User: A lone histidine sits amid the hydrophobic and basic side chains of a largely helical site on my target, a DUF2384 domain-containing protein from Alphaproteobacteria.

The target sequence is: MITEQDEGFLNSPGAIRLRAGLNLAKRWSLGTAQVSAVLALTEDQSQRLGDTDVLADTLRPDQIERLDLLLSIHASLKTLFTEDERVYGWMRKPNGAFGGISAIKLCLRDGKEGIETVHSYLAAMVAG

The starting minibinder is: MSKKEEIEEFFEKYMMFVVMAIAGEVPSISQIKRLVKMAKELLKDEFDDEAEKKQLKKILKFLEEKLEEENEN

Modelled complex:
Amino acid sequence: MITEQDEGFLNSPGAIRLRAGLNLAKRWSLGTAQVSAVLALTEDQSQRLGDTDVLADTLRPDQIERLDLLLSIHASLKTLFTEDERVYGWMRKPNGAFGGISAIKLCLRDGKEGIETVHSYLAAMVAG
Amino acid sequence: MSKKEEIEEFFEKYMMFVVMAIAGEVPSISQIKRLVKMAKELLKDEFDDEAEKKQLKKILKFLEEKLEEENEN
């Protein structure tokens, strides 16, 4: 119904996705430098982390793909676990599938390839 | 539209629901009800892919729990 609140219509889809990614990074306890590294942000982009509408318009396709992969990782975890602590904790805990490091550390260490590895692992877990 | 395409459409809408929630957008009860209705309708029919059926059931359970929390204020 069009009679509901429409505050969501004021935000662009790209800005919403970026805000989601930034909030997700906070839940994973990533600092500003780690957020910039995992999304491959330039120094200029990193200076704009406080202005998601502007920053979202500057993202390149490879940065958008990293963002979308991270959001997909989170969506997979929400499918697998009902409790937030398990959802966010899974990314932080050492994992034998990743050589004993956490999924977060793998993403930071290997960049996009690390993110793709975590994404593929969780997609397989969801598929059963 | 095929059953497989309908399931893919549901997962895309669910993905957007998850994205909006963590972005700090408060999901409306009507959005949750709509997703629950879609999931229930899809589960009435036979599934070719057992993994997709299990995934859909897990999502439905999660959405129903969210809906109950919102109704119990």
């Amino acid at each position: 119904m069009i009679t509901e609140q429409d505050e969501g219509f004021l935000n662009s889809p790209g800005a919403i996705r970026l805000r989601a990614g930034l909030n997700l990074a906070k839940r994973w306890s990533l600092g500003t430098a780690q957020v910039s590294a995992v999304l491959a942000l330039t120094e200029d982009q990193s200076q704009r982390l406080g202005d998601t509408d502007v920053l979202a318009d500057t993202l390149r396709p490879d940065q958008i793909e990293r963002l979308d992969l991270l959001l997909s990782i989170h969506a997979s975890l929400k499918t697998l676990f009902t409790e937030d602590e398990r959802v966010y904790g899974w990314m932080r805990k050492p994992n034998g599938a990743f050589g004993g490091i956490s999924a977060i550390k793998l993403c930071l260490r290997d960049g996009k390839e690390g993110i793709e590895t975590v994404h593929s692992y969780l997609a397989a877990m969801v598929a059963g | 539209m095929s059953k497989k395409e309908e399931i893919e459409e549901f997962f895309e809408k669910y993905m957007m629901f998850v994205v909006m929630a963590i972005a700090g957008e408060v999901p409306s009860i009507s959005q949750i009800k709509r997703l629950v209705k879609m999931a229930k309708e899809l589960l009435k029919d036979e599934f070719d892919d057992e993994a997709e059926k299990k995934q859909l059931k897990k999502i439905l359970k999660f959405l129903e729990e969210k809906l109950e929390e919102e109704n119990e204020n």

How do the two meet?

Model: The binder's first helix lies against the target's helices, and its third helix reaches target Lys78 and the target's C-terminal end. All structures and effects described here come from computation, with no experimental measurement.

User: What does Tyr14Lys + Ala23Met + Glu25Tyr do to the binder?

Model: In the first helix, Tyr14 grazes target Lys78 and Thr79, and Ala23 rests on target Ile16 and Ala20. Glu25, in the following loop, hydrogen-bonds to target Asn11. Predicted binding is greatly reduced, and no reliable complex emerges. Methionine may crowd the alanine's spot, though any of the replacements could be responsible.

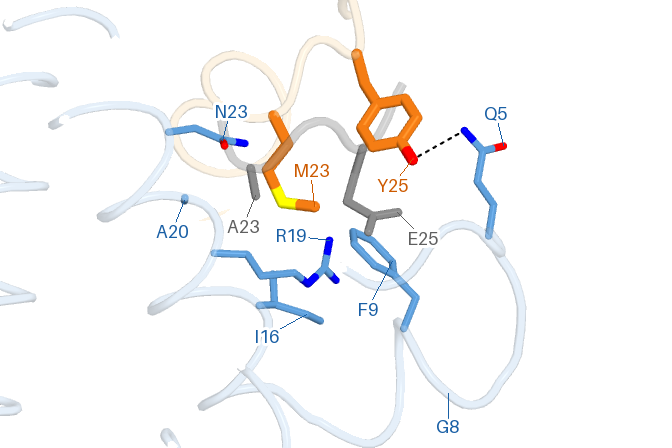
Ala23Met and Glu25Tyr are shown near target Phe9, Ile16 and Ala20, with old side chains gray, new ones orange and target residues blue. The close-ups each come from a single predicted structure, whose polar contacts are dashed; the text counts only contacts that most of the models share.

User: What about Glu25Gly + Ser30Ala?

Model: Glu25 has that bond to target Asn11, while Ser30, in the second helix, makes no lasting contact. This variant reduces predicted binding and leaves the binder's placement uncertain. Glycine cannot supply the side-chain bond and may also loosen the loop.

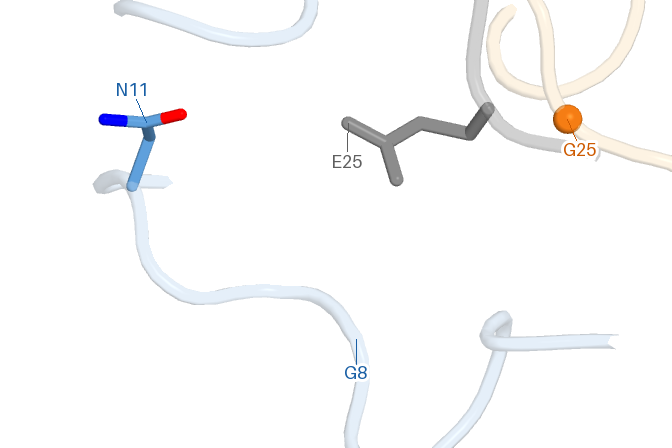
Glu25Gly is shown with target Gly8 and Asn11.

User: And Val19Trp + Ala23Leu + Gln55Phe?

Model: First-helix Val19 lies against target Arg17 and Leu71, Ala23 against target Ile16 and Ala20, and third-helix Gln55 against target Val126. Predicted binding is reduced, with no dependable pose. All three side chains grow, so the added bulk may hold the helices apart.

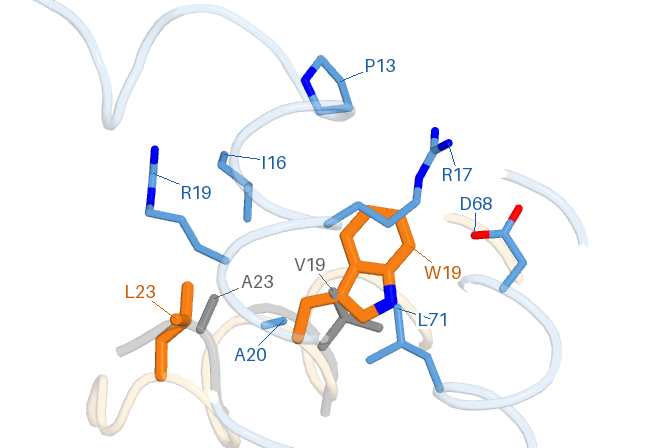
Val19Trp and Ala23Leu appear beside target Ile16, Arg17, Ala20 and Leu71.

User: How does Ser28Asn + Ile59Leu fare?

Model: Loop residue Ser28 has no regular partner, and third-helix Ile59 only brushes target Thr79. Predicted binding is essentially unchanged, so the starting design remains the parent sequence. Asn28 hydrogen-bonds to target Glu7, and binder Leu59 and Tyr14 settle against target Thr79, but binder Phe62 leaves target Lys78. The gains and the loss may offset each other.

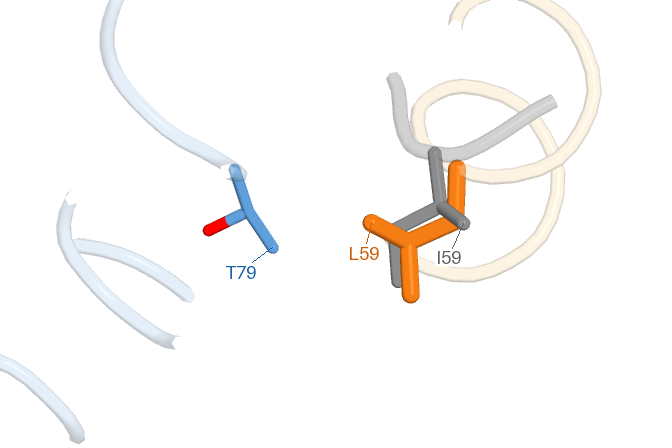
Ile59Leu is drawn next to target Thr79.

User: What happens with Val19Ile + Ser28Glu + Phe62Leu?

Model: Val19 touches target Arg17 and Leu71, Ser28 is unengaged, and third-helix Phe62 leans on target Lys78. These replacements leave predicted binding about the same. Ile19 keeps valine's partners, suggesting that a slightly larger branched side chain fits. Glu28 finds no partner, and Leu62 skims target Lys78, Thr79 and Thr82. The binder shifts, its Met15 trading target Leu71 for Ala75 and its Ile22 leaving target His74 and Tyr88.

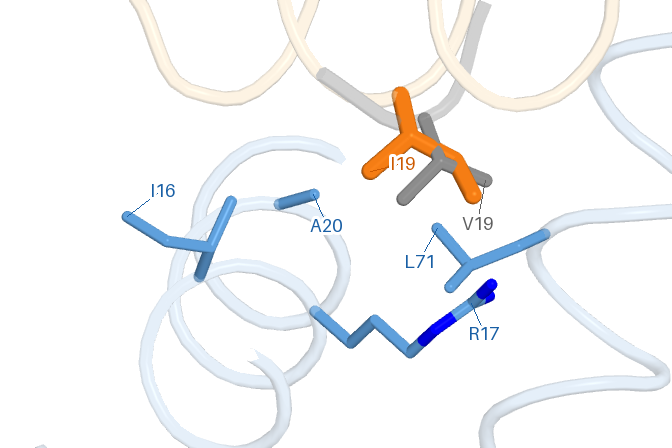
Val19Ile is shown among target Ile16, Arg17, Ala20 and Leu71.

User: And Val18His + Val19Phe?

Model: Val18, in the first helix, sits on target Ala75, and Val19 on target Arg17 and Leu71. Predicted binding is sharply reduced, and the binder cannot be placed with confidence. Rings may be too large where these compact valines meet the target's helices.

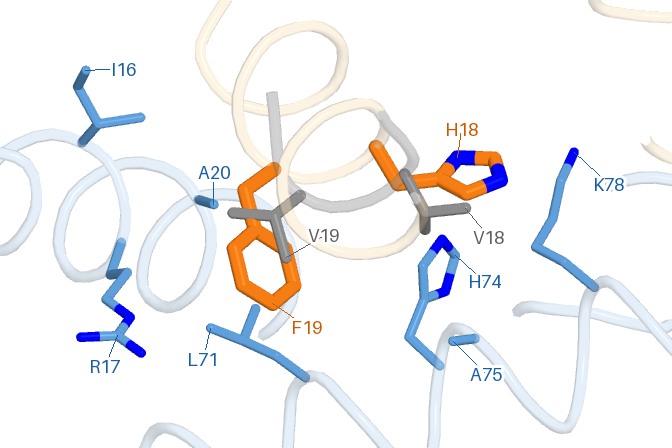
Val18His and Val19Phe appear with target Arg17, Leu71, His74 and Ala75.

User: What does Val19Tyr + Ala23Glu give?

Model: Val19 and Ala23 together cover target Ile16, Arg17, Ala20 and Leu71. The result is a large reduction in predicted binding, without a trustworthy pose. An aromatic at binder position 19 is again a suspect, and glutamate may bring a charge against a nonpolar patch.

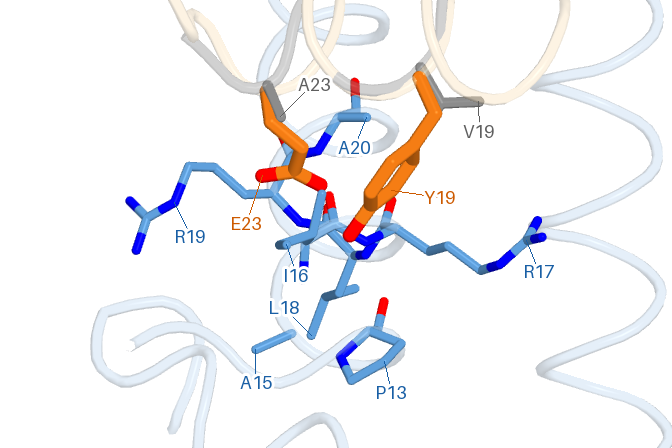
Val19Tyr and Ala23Glu are overlaid on the parent sequence's pose near target Ile16, Arg17 and Ala20.

User: How about Ala23Ser + Phe62Gln?

Model: Ala23 meets target Ile16 and Ala20, and Phe62 lies along target Lys78. Predicted binding is reduced, and no clear arrangement emerges. Serine adds little bulk, so the likelier cost is making nonpolar contacts polar, at either position or both.

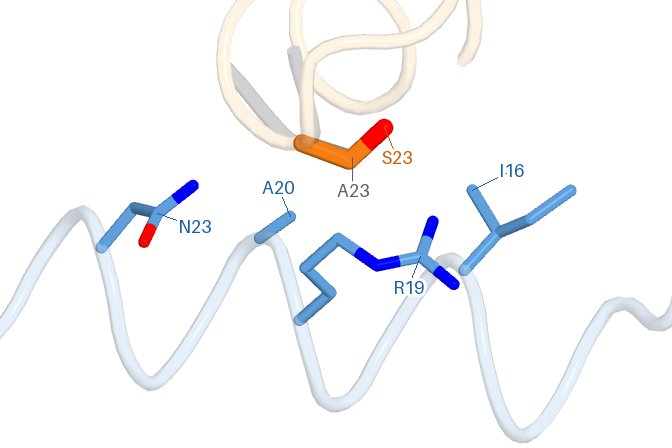
Ala23Ser is shown with target Ile16, Arg19, Ala20 and Asn23.

User: And Ile22Ser + Ala23Arg?

Model: First-helix Ile22 nestles among target Ala20, Leu24, His74 and Tyr88, with a backbone hydrogen bond to target Asn23. Its neighbor Ala23 touches target Ile16 and Ala20. This pair reduces predicted binding and yields no reliable pose. Serine probably underfills the hydrophobic pocket, while arginine brings bulk and positive charge near target Arg17 and Arg19.

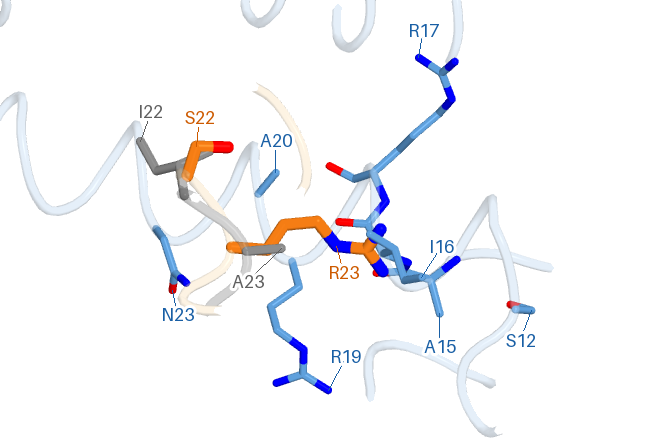
Ile22Ser and Ala23Arg are overlaid on the parent sequence's pose beside target Ile16, Arg19, Ala20 and Asn23.

User: What comes of Val18Thr + Lys54Arg?

Model: Val18 rests on target Ala75, and third-helix Lys54 has no consistent contact. Predicted binding is greatly improved, and this variant becomes the parent sequence. Thr18 keeps target Ala75, reaches target Lys78 and hydrogen-bonds to target His74. Arg54 lies against target Ala127 and bonds to its backbone. Threonine offers a hydroxyl at valine's size, and arginine offers reach and hydrogen-bond donors, so either could explain the gain.

The binder also shifts. Its Glu12 forms a salt bridge with target Arg17, while its Ile22 draws away from target Ala20, His74 and Tyr88.

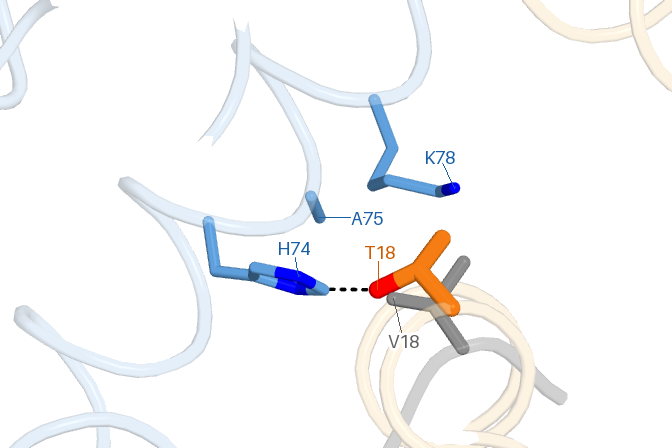
Val18Thr is shown with target His74, Ala75 and Lys78.

User: What does Met15Phe + Ala51Gly do from there?

Model: First-helix Met15 spans target Asp68, Leu71 and Ser72, and third-helix Ala51 now just grazes target Ala127. Predicted binding is improved, so both replacements join the parent sequence. Phe15 covers target Leu71 and Ser72, while Gly51 stays marginal. In a shifted pose, binder Val19 regains target Arg17 and Leu71 and binder Met20 meets target Ile16, although the Glu12 salt bridge is among the contacts lost. The ring may seat the helix better, but its effect cannot be separated from the glycine's.

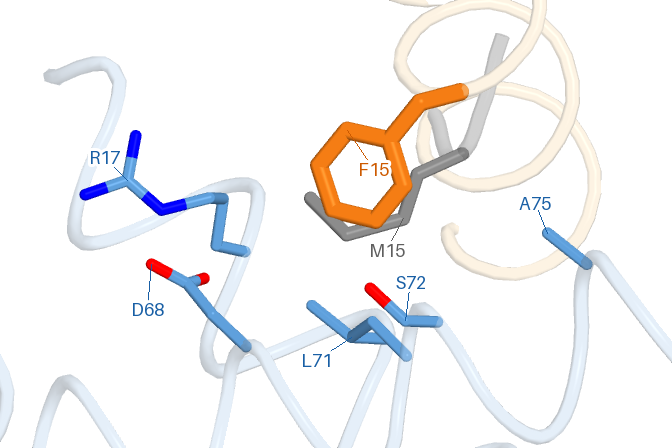
Met15Phe appears beside target Asp68, Leu71, Ser72 and Ala75.

User: And Glu12Tyr + Met20Lys + Glu65Arg?

Model: In the first helix, Glu12 now lacks a steady partner and Met20 touches target Ile16. Third-helix Glu65 hardly reaches target Thr82. The variant improves predicted binding and takes over as the parent sequence. Tyr12 hydrogen-bonds to target Arg17, and Arg65 rests on target Thr82. Lys20 only brushes target Ile16, and binder Glu25 loses a salt bridge to target Arg19. The longer reach of Tyr12 and Arg65 at the interface's edges plausibly outweighs those losses.

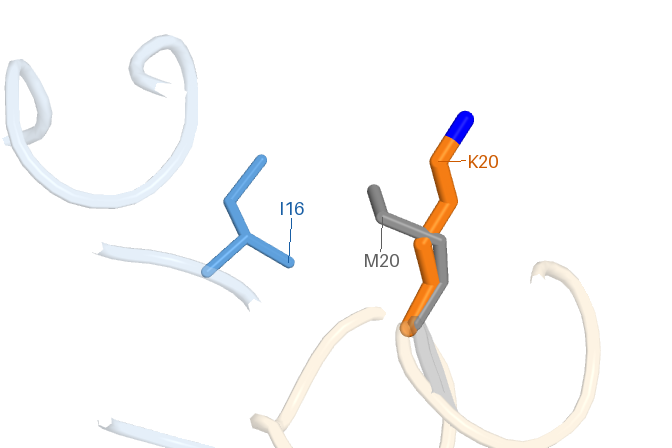
Met20Lys is drawn with target Ile16.

User: What about Tyr14Leu + Leu63Phe?

Model: Tyr14 now hydrogen-bonds to target Thr79, while third-helix Leu63 has no lasting target contact. Predicted binding is greatly reduced, with no dependable model of the complex. Leucine cannot make tyrosine's bond, and Phe63 might also disturb the binder's own packing.

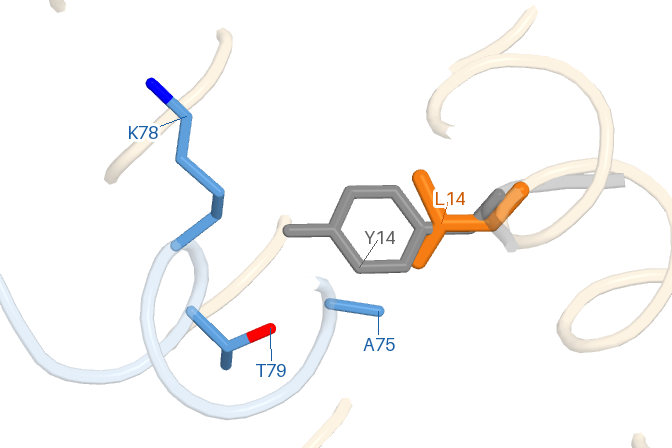
Tyr14Leu is overlaid on the parent sequence's pose near target Ala75, Lys78 and Thr79.

User: How does Ile22Met + Asp45Glu do?

Model: In the parent sequence, Ile22 sits among target Ala20, Asn23, Leu24, His74 and Tyr88, with its backbone bond to Asn23. Binder loop residue Asp45 is unengaged. Predicted binding is practically unchanged. Met22 keeps the same contacts and Glu45 adds none, so the pocket seems to accept another aliphatic side chain of similar size.

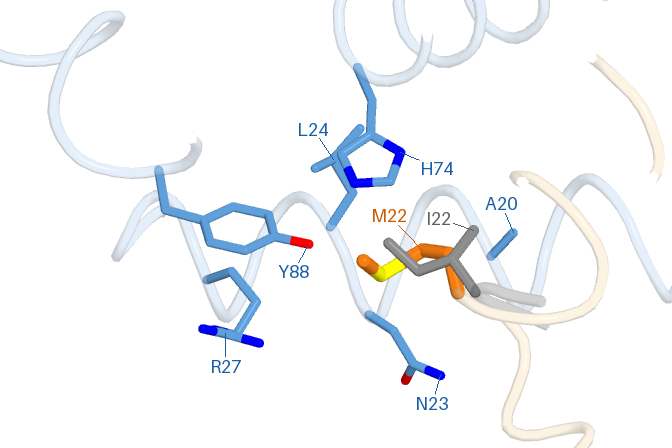
Ile22Met is shown among target Ala20, Asn23, Leu24, His74 and Tyr88.

User: And Ile22Met + Gln55Ala?

Model: Ile22 occupies that pocket, and Gln55 touches target Val126. Predicted binding stays about level. Met22 again preserves the pocket contacts, and Ala55 still reaches target Val126, suggesting that glutamine's amide contributes little.

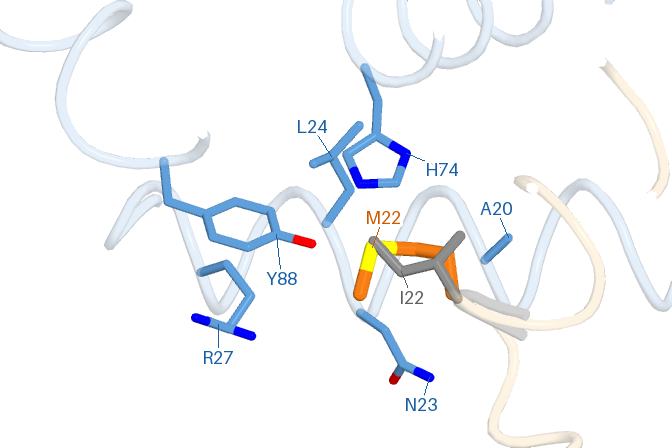
Ile22Met appears with target Asn23, Leu24, Arg27, His74 and Tyr88.

User: What does Ala21Val + Gln55Ala do?

Model: First-helix Ala21 has no regular target partner, and Gln55 lies against target Val126. Predicted binding is essentially unchanged, and the parent sequence stays. Val21 gains no contact and Ala55 keeps the existing one, which probably explains the lack of effect.

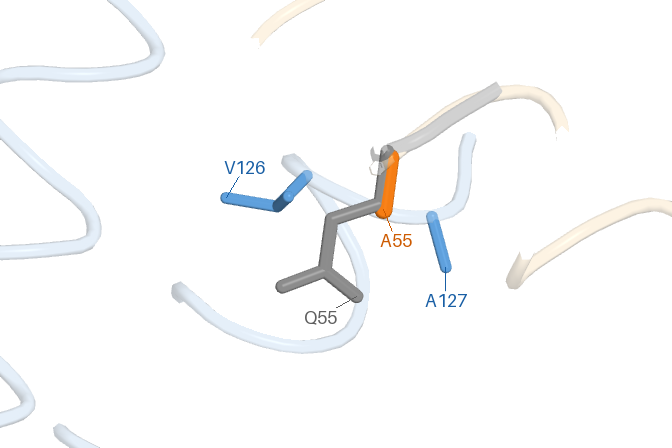
Gln55Ala is shown beside target Val126 and Ala127.

User: Which design is best overall, and what does this target want?

Model: The best carries Glu12Tyr + Met15Phe + Val18Thr + Met20Lys + Ala51Gly + Lys54Arg + Glu65Arg. Its predicted binding is greatly improved over the start, and its interface is modelled with confidence.

Its sequence is: MSKKEEIEEFFYKYFMFTVKAIAGEVPSISQIKRLVKMAKELLKDEFDDEGEKRQLKKILKFLERKLEEENEN

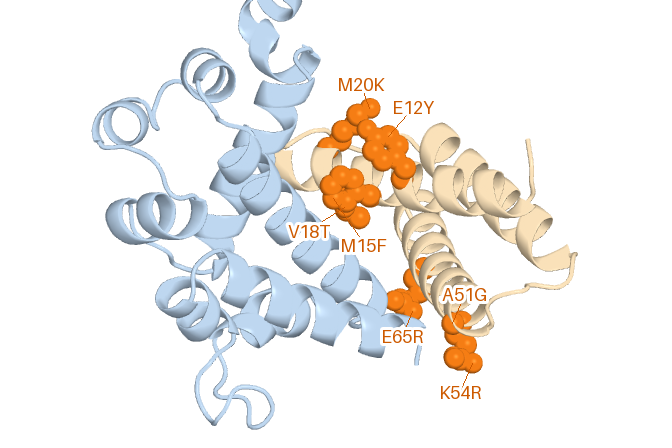
The whole final complex shows the target in pale blue and the binder in pale orange, with side chains that differ from the start as orange spheres.

The predictions favor a closely fitting first helix. That means isoleucine or methionine at binder position 22 for the pocket by target Leu24, His74 and Tyr88, valine or isoleucine at 19 against target Arg17 and Leu71, alanine at 23 against target Ala20, and compact threonine at 18 over target Ala75. Aromatics suit the earlier turns, with Phe15 on target Leu71 and Ser72, Tyr12 bonded to target Arg17, and Tyr14 bonded to target Thr79.

On the third helix, they favor long basic side chains: Arg54 and Lys58 bond to the target's C-terminal backbone, and Arg65 reaches target Thr82. Binder Ile59 and Phe62 supply nonpolar contact with target Thr79 and Lys78, while position 55 tolerates alanine.

The predictions argue against rings at binder positions 18 and 19, larger or polar residues at 23, serine at 22, and giving up Tyr14 or Glu25. Every variant combines replacements, so each of these preferences is an inference.